A binder for this site has to cover exposed aromatic and aliphatic side chains while also accommodating the charges and backbone polar groups among them. The site belongs to a STAS/SEC14 domain-containing protein from Kocuria. All structures and binding outcomes described here were predicted by computation, and none came from an assay.

Target sequence: MLETTVQSGTNIVTITADGGVTAEDMQRMRAVLDEVVREHDSVRMVAVRGDIDFADISPRALWLDLKSAGYLKKLERLAVVTDVDWEAKLSEWTTDLLHVPTRRFRLDERTAALAWISQP

Starting minibinder, 72 residues: SEAELLRRAFLVQTVRIYRNFRERGRSVEDTVEAVRAVLREARGDPDPRGAFASPETLRTAEALIARLAAAE

Predicted structure:
């Protein structure tokens, strides 16, 4: 499942991925991101990554996810919420490439992630 | 450059797919094919928003995955 929610009146988008993700899920996420960018010109993102098996995601959906890298120029701040250590390590490496303020949180630190993403 | 940053982020993400498959116990052969299937989707997509995944970048991704597989 991929759920995309927007905190009302803000540019804060929470994307929760747990289990299988469809191309339709990715298209819905992109529609939300496009709308937030249109209204606010930037996005603060909380990416919650639960138990994901990429074999349960079609190659098309995986490409759509990778293509979403095109939103990087509109990304103001990123909180990565995951218990998977190698994903955390890749996220830390990616921070240097992206120049986007990025911070890792564990799944049981979701409240702290929301507090951090909301800071002025 | 922004394009170079996007290309590097793309390559990191292909490694992420590889690692997810391998951590879940899938064979090296199945994992390599899974990444190649994604690269084929990228190659066939005319959307200019994905143009950072150029033919050269796709060849680099394929070579990277082959190198990871050989190191196992």
């Amino acid at each position: 499942m991929l759920e995309t929610t927007v905190q009302s009146g803000t540019n804060i988008v929470t994307i929760t991925a747990d289990g299988g993700v469809t191309a339709e899920d990715m298209q819905r996420m992109r529609a939300v991101l496009d709308e937030v960018v249109r209204e606010h010109d930037s996005v603060r993102m909380v990416a919650v990554r639960g138990d994901i098996d990429f074999a349960d995601i079609s190659p098309r959906a995986l490409w759509l996810d990778l293509k979403s890298a095109g939103y990087l120029k509109k990304l103001e701040r990123l909180a990565v919420v995951t218990d998977v250590d190698w994903e955390a390590k890749l996220s830390e490496w990616t921070t240097d490439l992206l120049h986007v303020p990025t911070r890792r949180f564990r799944l049981d630190e979701r409240t702290a992630a929301l507090a951090w993403i909301s800071q002025p | 450059s922004e394009a170079e940053l996007l290309r590097r982020a793309f390559l990191v993400q292909t490694v992420r797919i590889y690692r997810n498959f391998r951590e879940r116990g899938r064979s090296v052969e199945d994992t390599v094919e899974a990444v190649r299937a994604v690269l084929r989707e990228a190659r066939g997509d005319p959307d200019p928003r994905g143009a950072f995944a150029s033919p050269e970048t796709l060849r680099t991704a394929e070579a990277l995955i082959a190198r990871l597989a050989a190191a196992e």

The binder's first helix lay across target residues including Phe54, Leu66, Trp86 and Leu90, while its second helix and the following loop met the target's Pro59, Trp63 and Lys67. Each step mutated the best design so far and was compared with it, and mutations were carried forward only if the variant ranked higher.

## Step 1: I17M and V38W

In the binder, Ile17 of the first helix touched target Phe54, Leu62 and Leu66, and Val38 of the second touched target Pro59, Leu62 and Trp63. With both replaced, predicted binding was greatly reduced.

Trp38 kept valine's partners, but Met17 lost target Leu66, and the binder's Ala37 left target Pro59. The bulky indole may have wedged the surfaces apart, although the methionine could also have contributed.

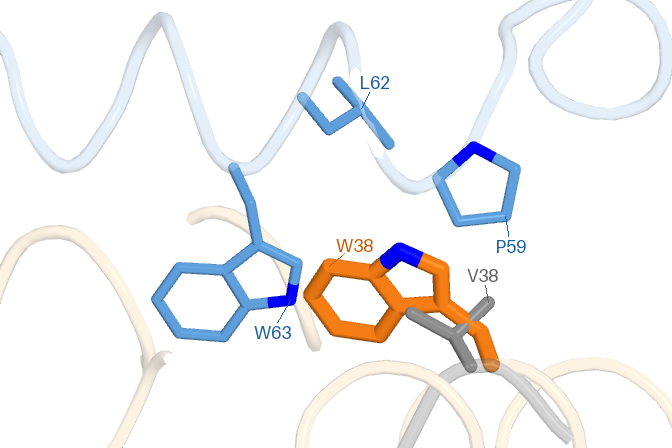
V38W beside target Pro59, Leu62 and Trp63, with the old binder laid onto the new pose, the old side chain gray, the new one orange and target residues blue. Here and below, any dashes link polar atoms that lie close in one sampled model; the text counts only contacts that most of the models share.

## Step 2: R26L

The binder's loop residue Arg26 formed a salt bridge with target Asp53 and rested against target Ala55. Leucine left predicted binding essentially unchanged and was not kept.

Leu26 only grazed Ala55, while the binder's Phe21 gained contact with target Leu62. The salt bridge seemed to be worth little, as is common for ion pairs exposed to water.

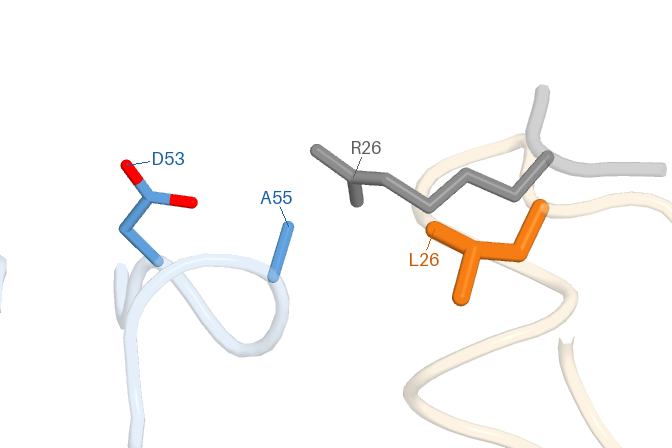
R26L with target Asp53 and Ala55.

## Step 3: R8I

Arg8, on the binder's first helix, lay against target Leu97 without forming a salt bridge to the target. The isoleucine variant ranked higher and became the best design so far.

Ile8 met target Trp93, and the binder's Phe52 picked up target Ala69. A compact hydrocarbon probably suited this nonpolar patch better than a long, charged side chain.

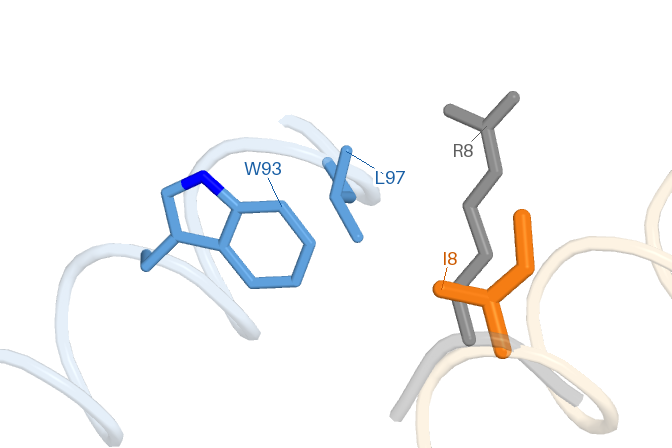
R8I with target Trp93 and Leu97.

## Step 4: E41Y

From the binder's second helix, Glu41 contacted target Pro59, Arg60 and Trp63. Tyrosine here was predicted to impair binding.

Tyr41 touched the same residues, so the contacts did not explain the result. One possibility is that glutamate's negative charge was useful near the target's Arg60.

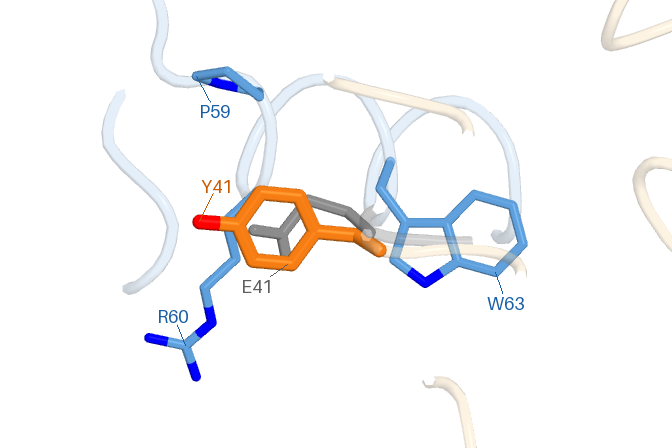
E41Y with target Pro59, Arg60 and Trp63.

## Step 5: N20H

Asn20, on the binder's first helix, hydrogen-bonded to the backbone of target Ile52 and Phe54 and also packed against Phe54. The histidine variant scored far below the best design so far.

His20 touched target Phe54 and Trp86 but made neither backbone bond, and the binder's Arg16 lost its contact with Phe54 and its salt bridge to target Glu87. Backbone groups demand precise geometry from a partner, which the small amide apparently supplied and the ring could not.

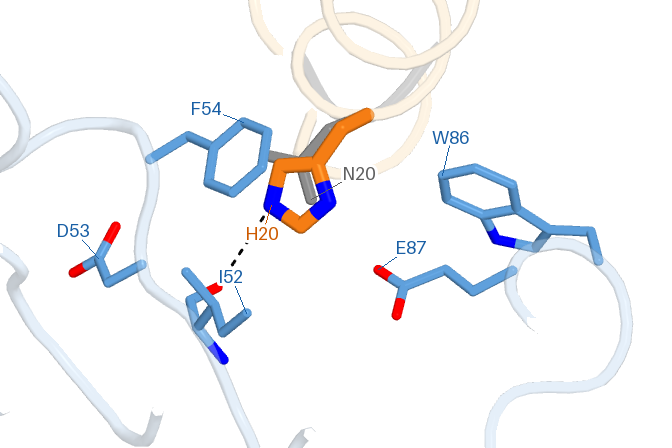
N20H with target Ile52, Asp53, Phe54, Trp86 and Glu87.

## Step 6: V12I and E23W

On the binder's first helix, Val12 touched target Trp93 and Glu23 touched target Trp86. The modelled interface improved, and both mutations were carried forward.

Ile12 packed against target Leu90 and Thr94, whereas Trp23 merely brushed target Asp51, and the binder's Ile8 lost Trp93. A better fit from isoleucine's extra carbon is plausible, but so is a benefit from removing a negative charge near target acids. Neither mutation was tested alone.

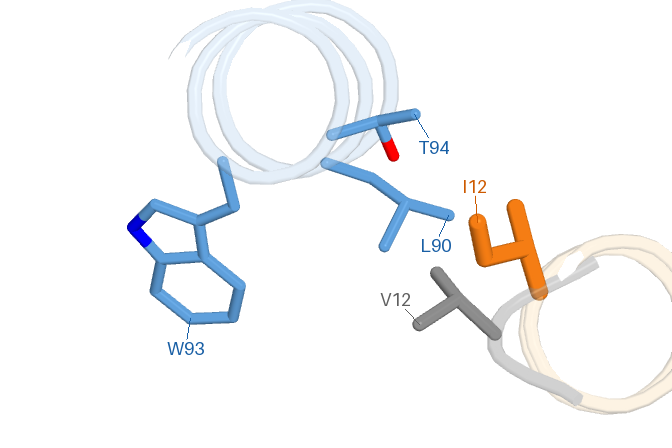
V12I with target Leu90, Trp93 and Thr94.

## Step 7: L6Y, A9L, N20Y and F52K

The binder's Leu6 touched target Leu66, its Ala9 grazed target Leu66 and Ala69, and its loop residue Phe52 lay on target Trp63 and Leu66. Binder Asn20 still held the target backbone. This variant ranked far lower.

No reliable binding arrangement emerged, so new contacts could not be read. Crowding along the first helix, loss of the Asn20 amide and a charge placed against nonpolar residues were all possible causes.

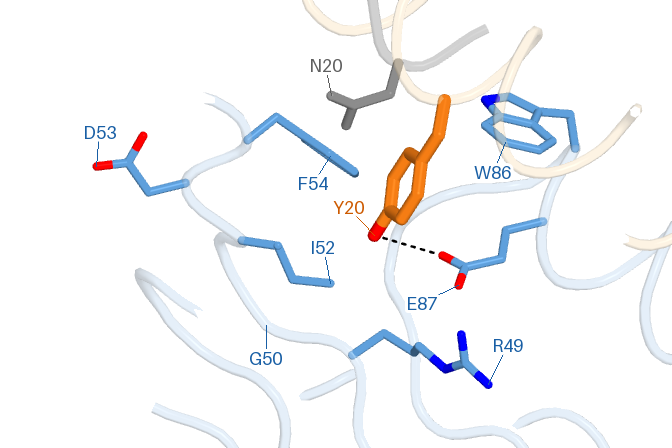
N20Y with target Arg49, Ile52, Phe54, Trp86 and their neighbours.

## Step 8: I12H, V15F, R26L and D45A

Binder Ile12 and Val15 both contacted target Leu90, with Ile12 also reaching target Thr94, and binder Arg26 touched target Ala55. In the loop after the binder's second helix, Asp45 hydrogen-bonded to target Trp63 and paired with target Lys67. Predicted binding was sharply reduced.

The binder could not be placed with confidence. Since R26L alone had been neutral earlier, the likelier causes were the rings introduced near Leu90 or the loss of Asp45's polar bonds.

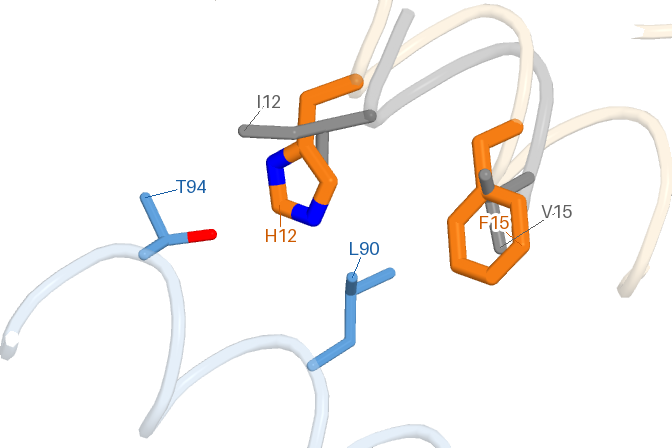
I12H and V15F with target Leu90 and Thr94, the variant laid onto the earlier design's pose.

## Step 9: Q13R and D47E

Gln13, midway along the binder's first helix, packed against target Leu62 and Leu66 and hydrogen-bonded to target Asp65 and the Leu62 backbone. The binder's loop residue Asp47 formed a salt bridge with target Lys67. Together the mutations were predicted to impair binding severely.

The variant's position on the target was uncertain. Arginine may have been too long for glutamine's space despite the nearby acid, though lengthening Asp47 could also have mattered.

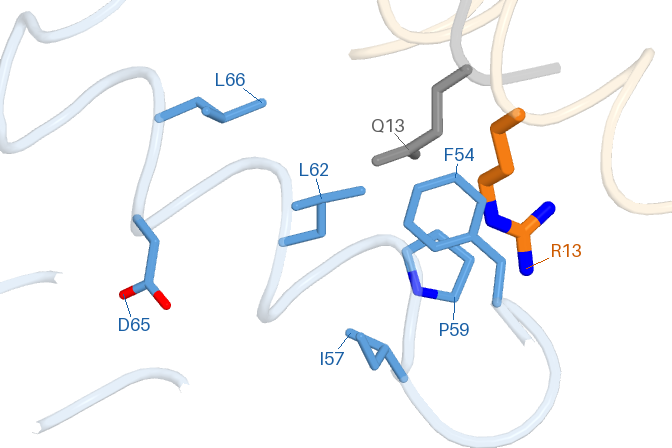
Q13R with target Phe54, Ile57, Pro59, Leu62, Asp65 and Leu66.

## Step 10: A9Y and Q13F

Binder Ala9 made only glancing contact with target Leu66 and Ala69, one helical turn from Gln13 and its bonds to target Leu62 and Asp65. With aromatic rings at both positions, the modelled interface deteriorated markedly.

Tyr9 reached target Ala69, Leu72 and Thr94, and Phe13 lay against target Asp65 and Leu66. Glutamine's hydrogen bonds were gone, and binder Ile12 lost Thr94. The added packing may not have repaid the cost of covering a carboxylate with a nonpolar ring.

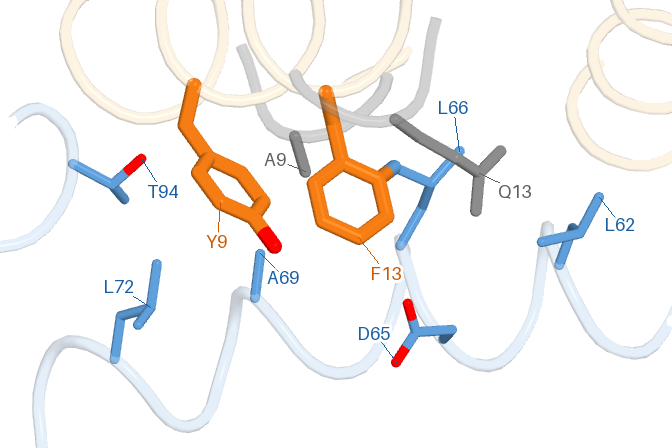
Q13F and A9Y with target Leu62, Asp65, Leu66, Ala69, Leu72 and Thr94.

## Step 11: R16E

Arg16, on the binder's first helix, packed against target Phe54, Trp86 and Leu90, close to the like charge of target Arg49. The charge-reversed variant scored far below the best design so far.

Glu16 did form a salt bridge with that arginine, but it lost Phe54 and sat near target Glu87, while binder Ile12 lost target Thr94. The mutation probably exchanged one repulsion for another and gave up packing as well. A charge has to be judged against all its neighbours.

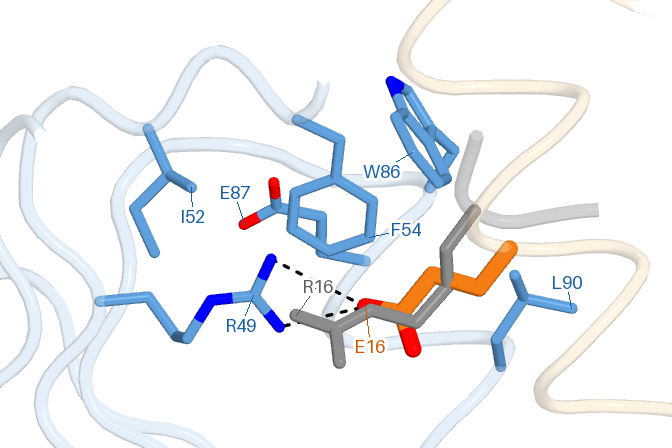
R16E with target Arg49, Ile52, Phe54, Trp86, Glu87 and Leu90.

## Step 12: L6I and I12V

The binder's Leu6 rested on target Leu66, and its Ile12 on target Leu90 and Thr94. With these two conservative mutations, the design ranked lower.

Ile6 touched target Ala69 instead, and Val12 kept Leu90 but traded Thr94 for target Trp93. This agreed with step 6 in suggesting a preference for isoleucine at position 12, although a second mutation again prevented a clean assignment.

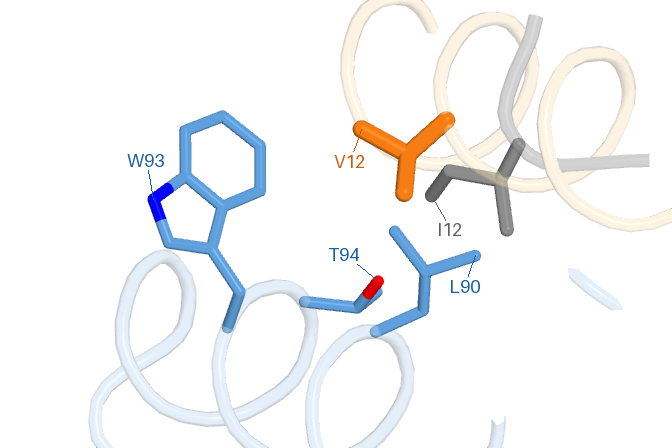
I12V with target Leu90, Trp93 and Thr94.

## Step 13: R26L and V38W

At this stage binder Arg26 touched target Ala55, and binder Val38 touched target Leu62. Replacing both greatly reduced predicted binding.

No dependable model of the complex was obtained. Because R26L had been tolerated and both variants containing V38W fared badly, the simplest inference was that position 38 lacked room for tryptophan.

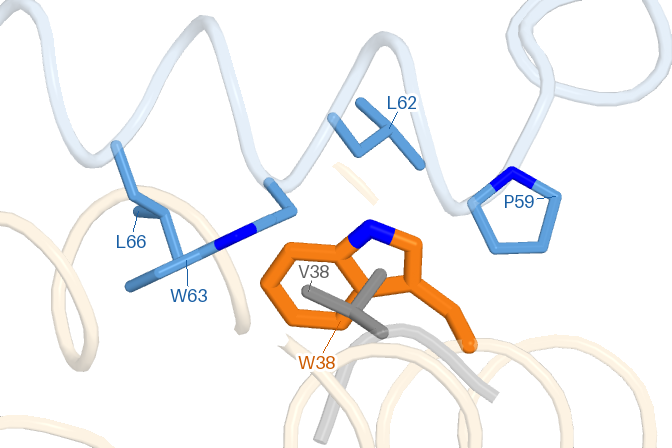
V38W with target Pro59, Leu62, Trp63 and Leu66, the variant laid onto the earlier design's pose.

## Step 14: L68V

Leu68 sat in the binder's third helix and had no persistent contact with the target. The valine variant ranked far lower.

Val68 had none either, so interface contacts offered no explanation. Valine is shorter and less favorable in helices, and it may have weakened the fold supporting the binding surface.

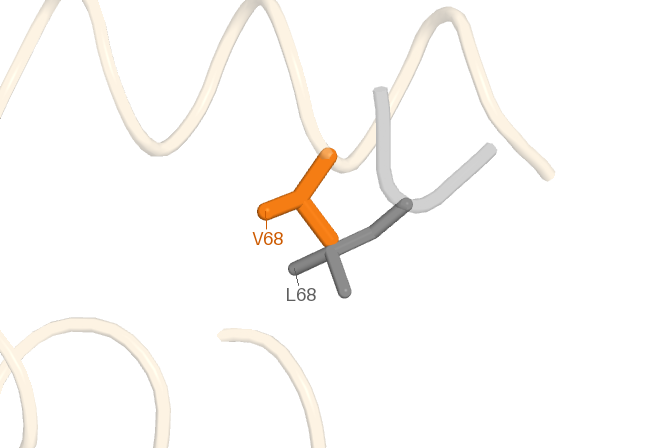
L68V, with no target residue close enough to be drawn.

## Step 15: L5K, F10Y, I17L and R24K

Along the binder's first helix, Leu5, Phe10 and Ile17 touched target Ala69, Leu66 and Phe54, respectively. Binder Arg24 formed salt bridges with target Asp51 and Asp53 and a hydrogen bond to the target's Ile52 backbone. The modelled interface deteriorated substantially.

Lys5 met target Leu97 and Leu98, Tyr10 added target Trp63, and Leu17 added target Leu62. Lys24 kept the Asp51 bridge but lost the other polar bonds, and binder Ile12 lost target Thr94. Burial of a hydroxyl at position 10 or altered branching at 17 might have been costly, but no single cause was isolated.

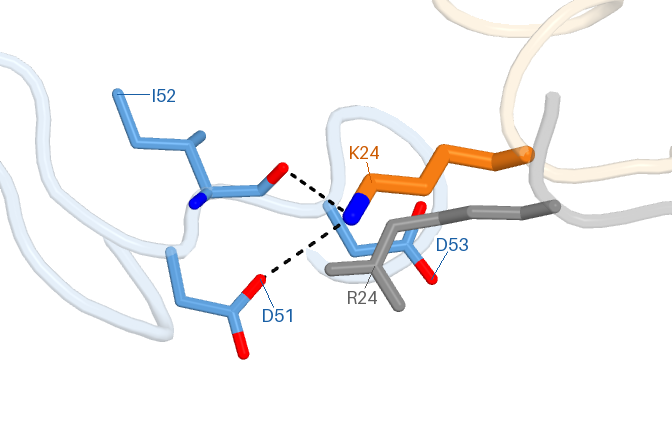
R24K with target Asp51, Ile52 and Asp53.

## Step 16: L5R, R24N, R26Y and G50P

Binder Leu5 touched target Ala69, and binder Arg24 held target Asp51, Asp53 and the Ile52 backbone. In the binder's loops, Arg26 rested on target Ala55 and Gly50 skimmed target Trp63. The variant scored above the best design so far, and all four mutations were kept.

Arg5 lay along target Leu97 and Leu98, Asn24 touched target Phe54, Tyr26 hydrogen-bonded to the Ala55 backbone, and Pro50 met target Lys67. Binder Gln13 and Asn20 gained hydrogen bonds to target Thr94 and Arg49, respectively, and binder Arg16 was no longer close to that arginine. This rearrangement, perhaps helped by proline stiffening the loop, may have outweighed the loss of Arg24's salt bridges and of binder Ile12's contact with Thr94. The credit belonged to the set as a whole.

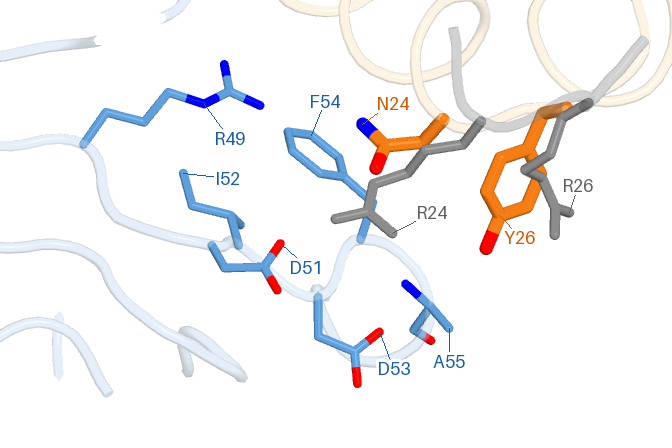
R24N and R26Y with target Arg49, Asp51, Ile52, Asp53, Phe54 and Ala55.

## Step 17: I12T, I17L, E41Y and D45Q

Binder Ile12 touched target Leu90, and binder Ile17 touched target Leu62 and Leu66. The binder's Glu41 lay against target Pro59, Arg60 and Trp63, while its Asp45 bonded to target Trp63 and Lys67. The combination was predicted to impair binding greatly.

The prediction did not settle on a trustworthy placement. E41Y had already been unfavorable alone, and a smaller polar residue at position 12 and the lost charge at 45 may have added to the damage.

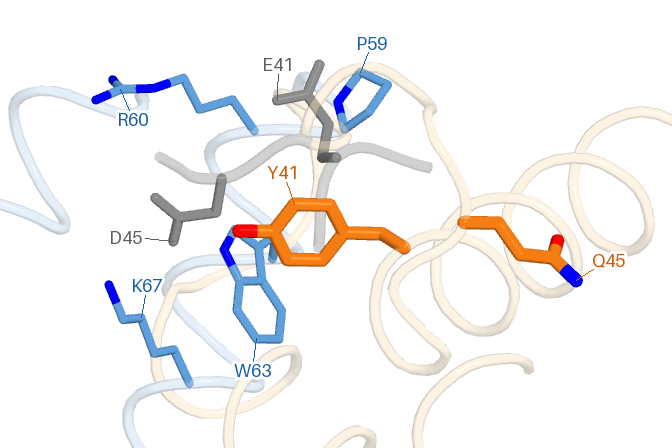
E41Y and D45Q with target Pro59, Arg60, Trp63 and Lys67, the variant laid onto the earlier design's pose.

## The final design and what the target wants

The best design overall came from step 16. It carried L5R, R8I, V12I, E23W, R24N, R26Y and G50P, ranked far higher than the start, and had a confidently predicted interface.

Final sequence: SEAERLRIAFLIQTVRIYRNFRWNGYSVEDTVEAVRAVLREARGDPDPRPAFASPETLRTAEALIARLAAAE

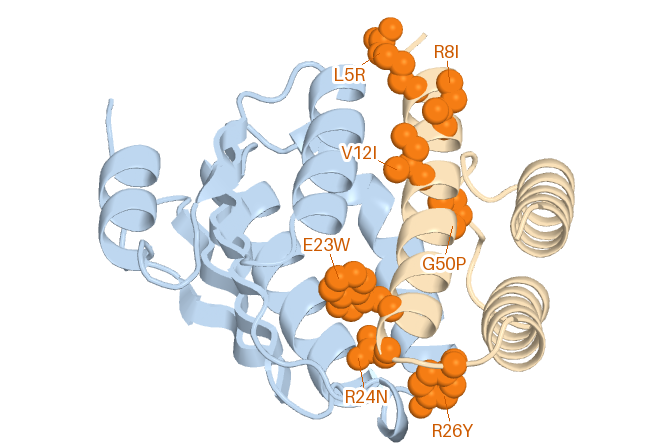
The whole final complex, with the target pale blue, the binder pale orange and side chains that differ from the start as orange spheres.

The predictions favored a hydrophobic face on the binder's first helix. Its Ile8 and Ile12 covered target Leu97 and Leu90, its Phe10, Ile17 and Phe21 covered the target patch of Phe54, Leu62, Trp63 and Leu66, and its Trp23 finally lay on target Trp86.

Within that face, they favored particular polar groups: amides at binder positions 13 and 20, and arginine at 16. In the final model Gln13 bonded to target Thr94, Asn20 to target Arg49 and Glu87, and Arg16 to target Asp65 and Glu87. Around the target's Pro59, Trp63 and Lys67, the preferred binder kept a small Val38 and acidic residues at 41, 45 and 47. Salt bridges to target Asp51 and Asp53 appeared dispensable.

Single mutations argued against histidine at binder position 20, glutamate at 16, tyrosine at 41 and valine at 68, even though the last lay outside the interface. Combined mutations suggested, less directly, avoiding tryptophan at 38 and larger side chains at 9 and 13. Overall, the predictions favored closely fitted nonpolar packing that left the central polar groups with partners.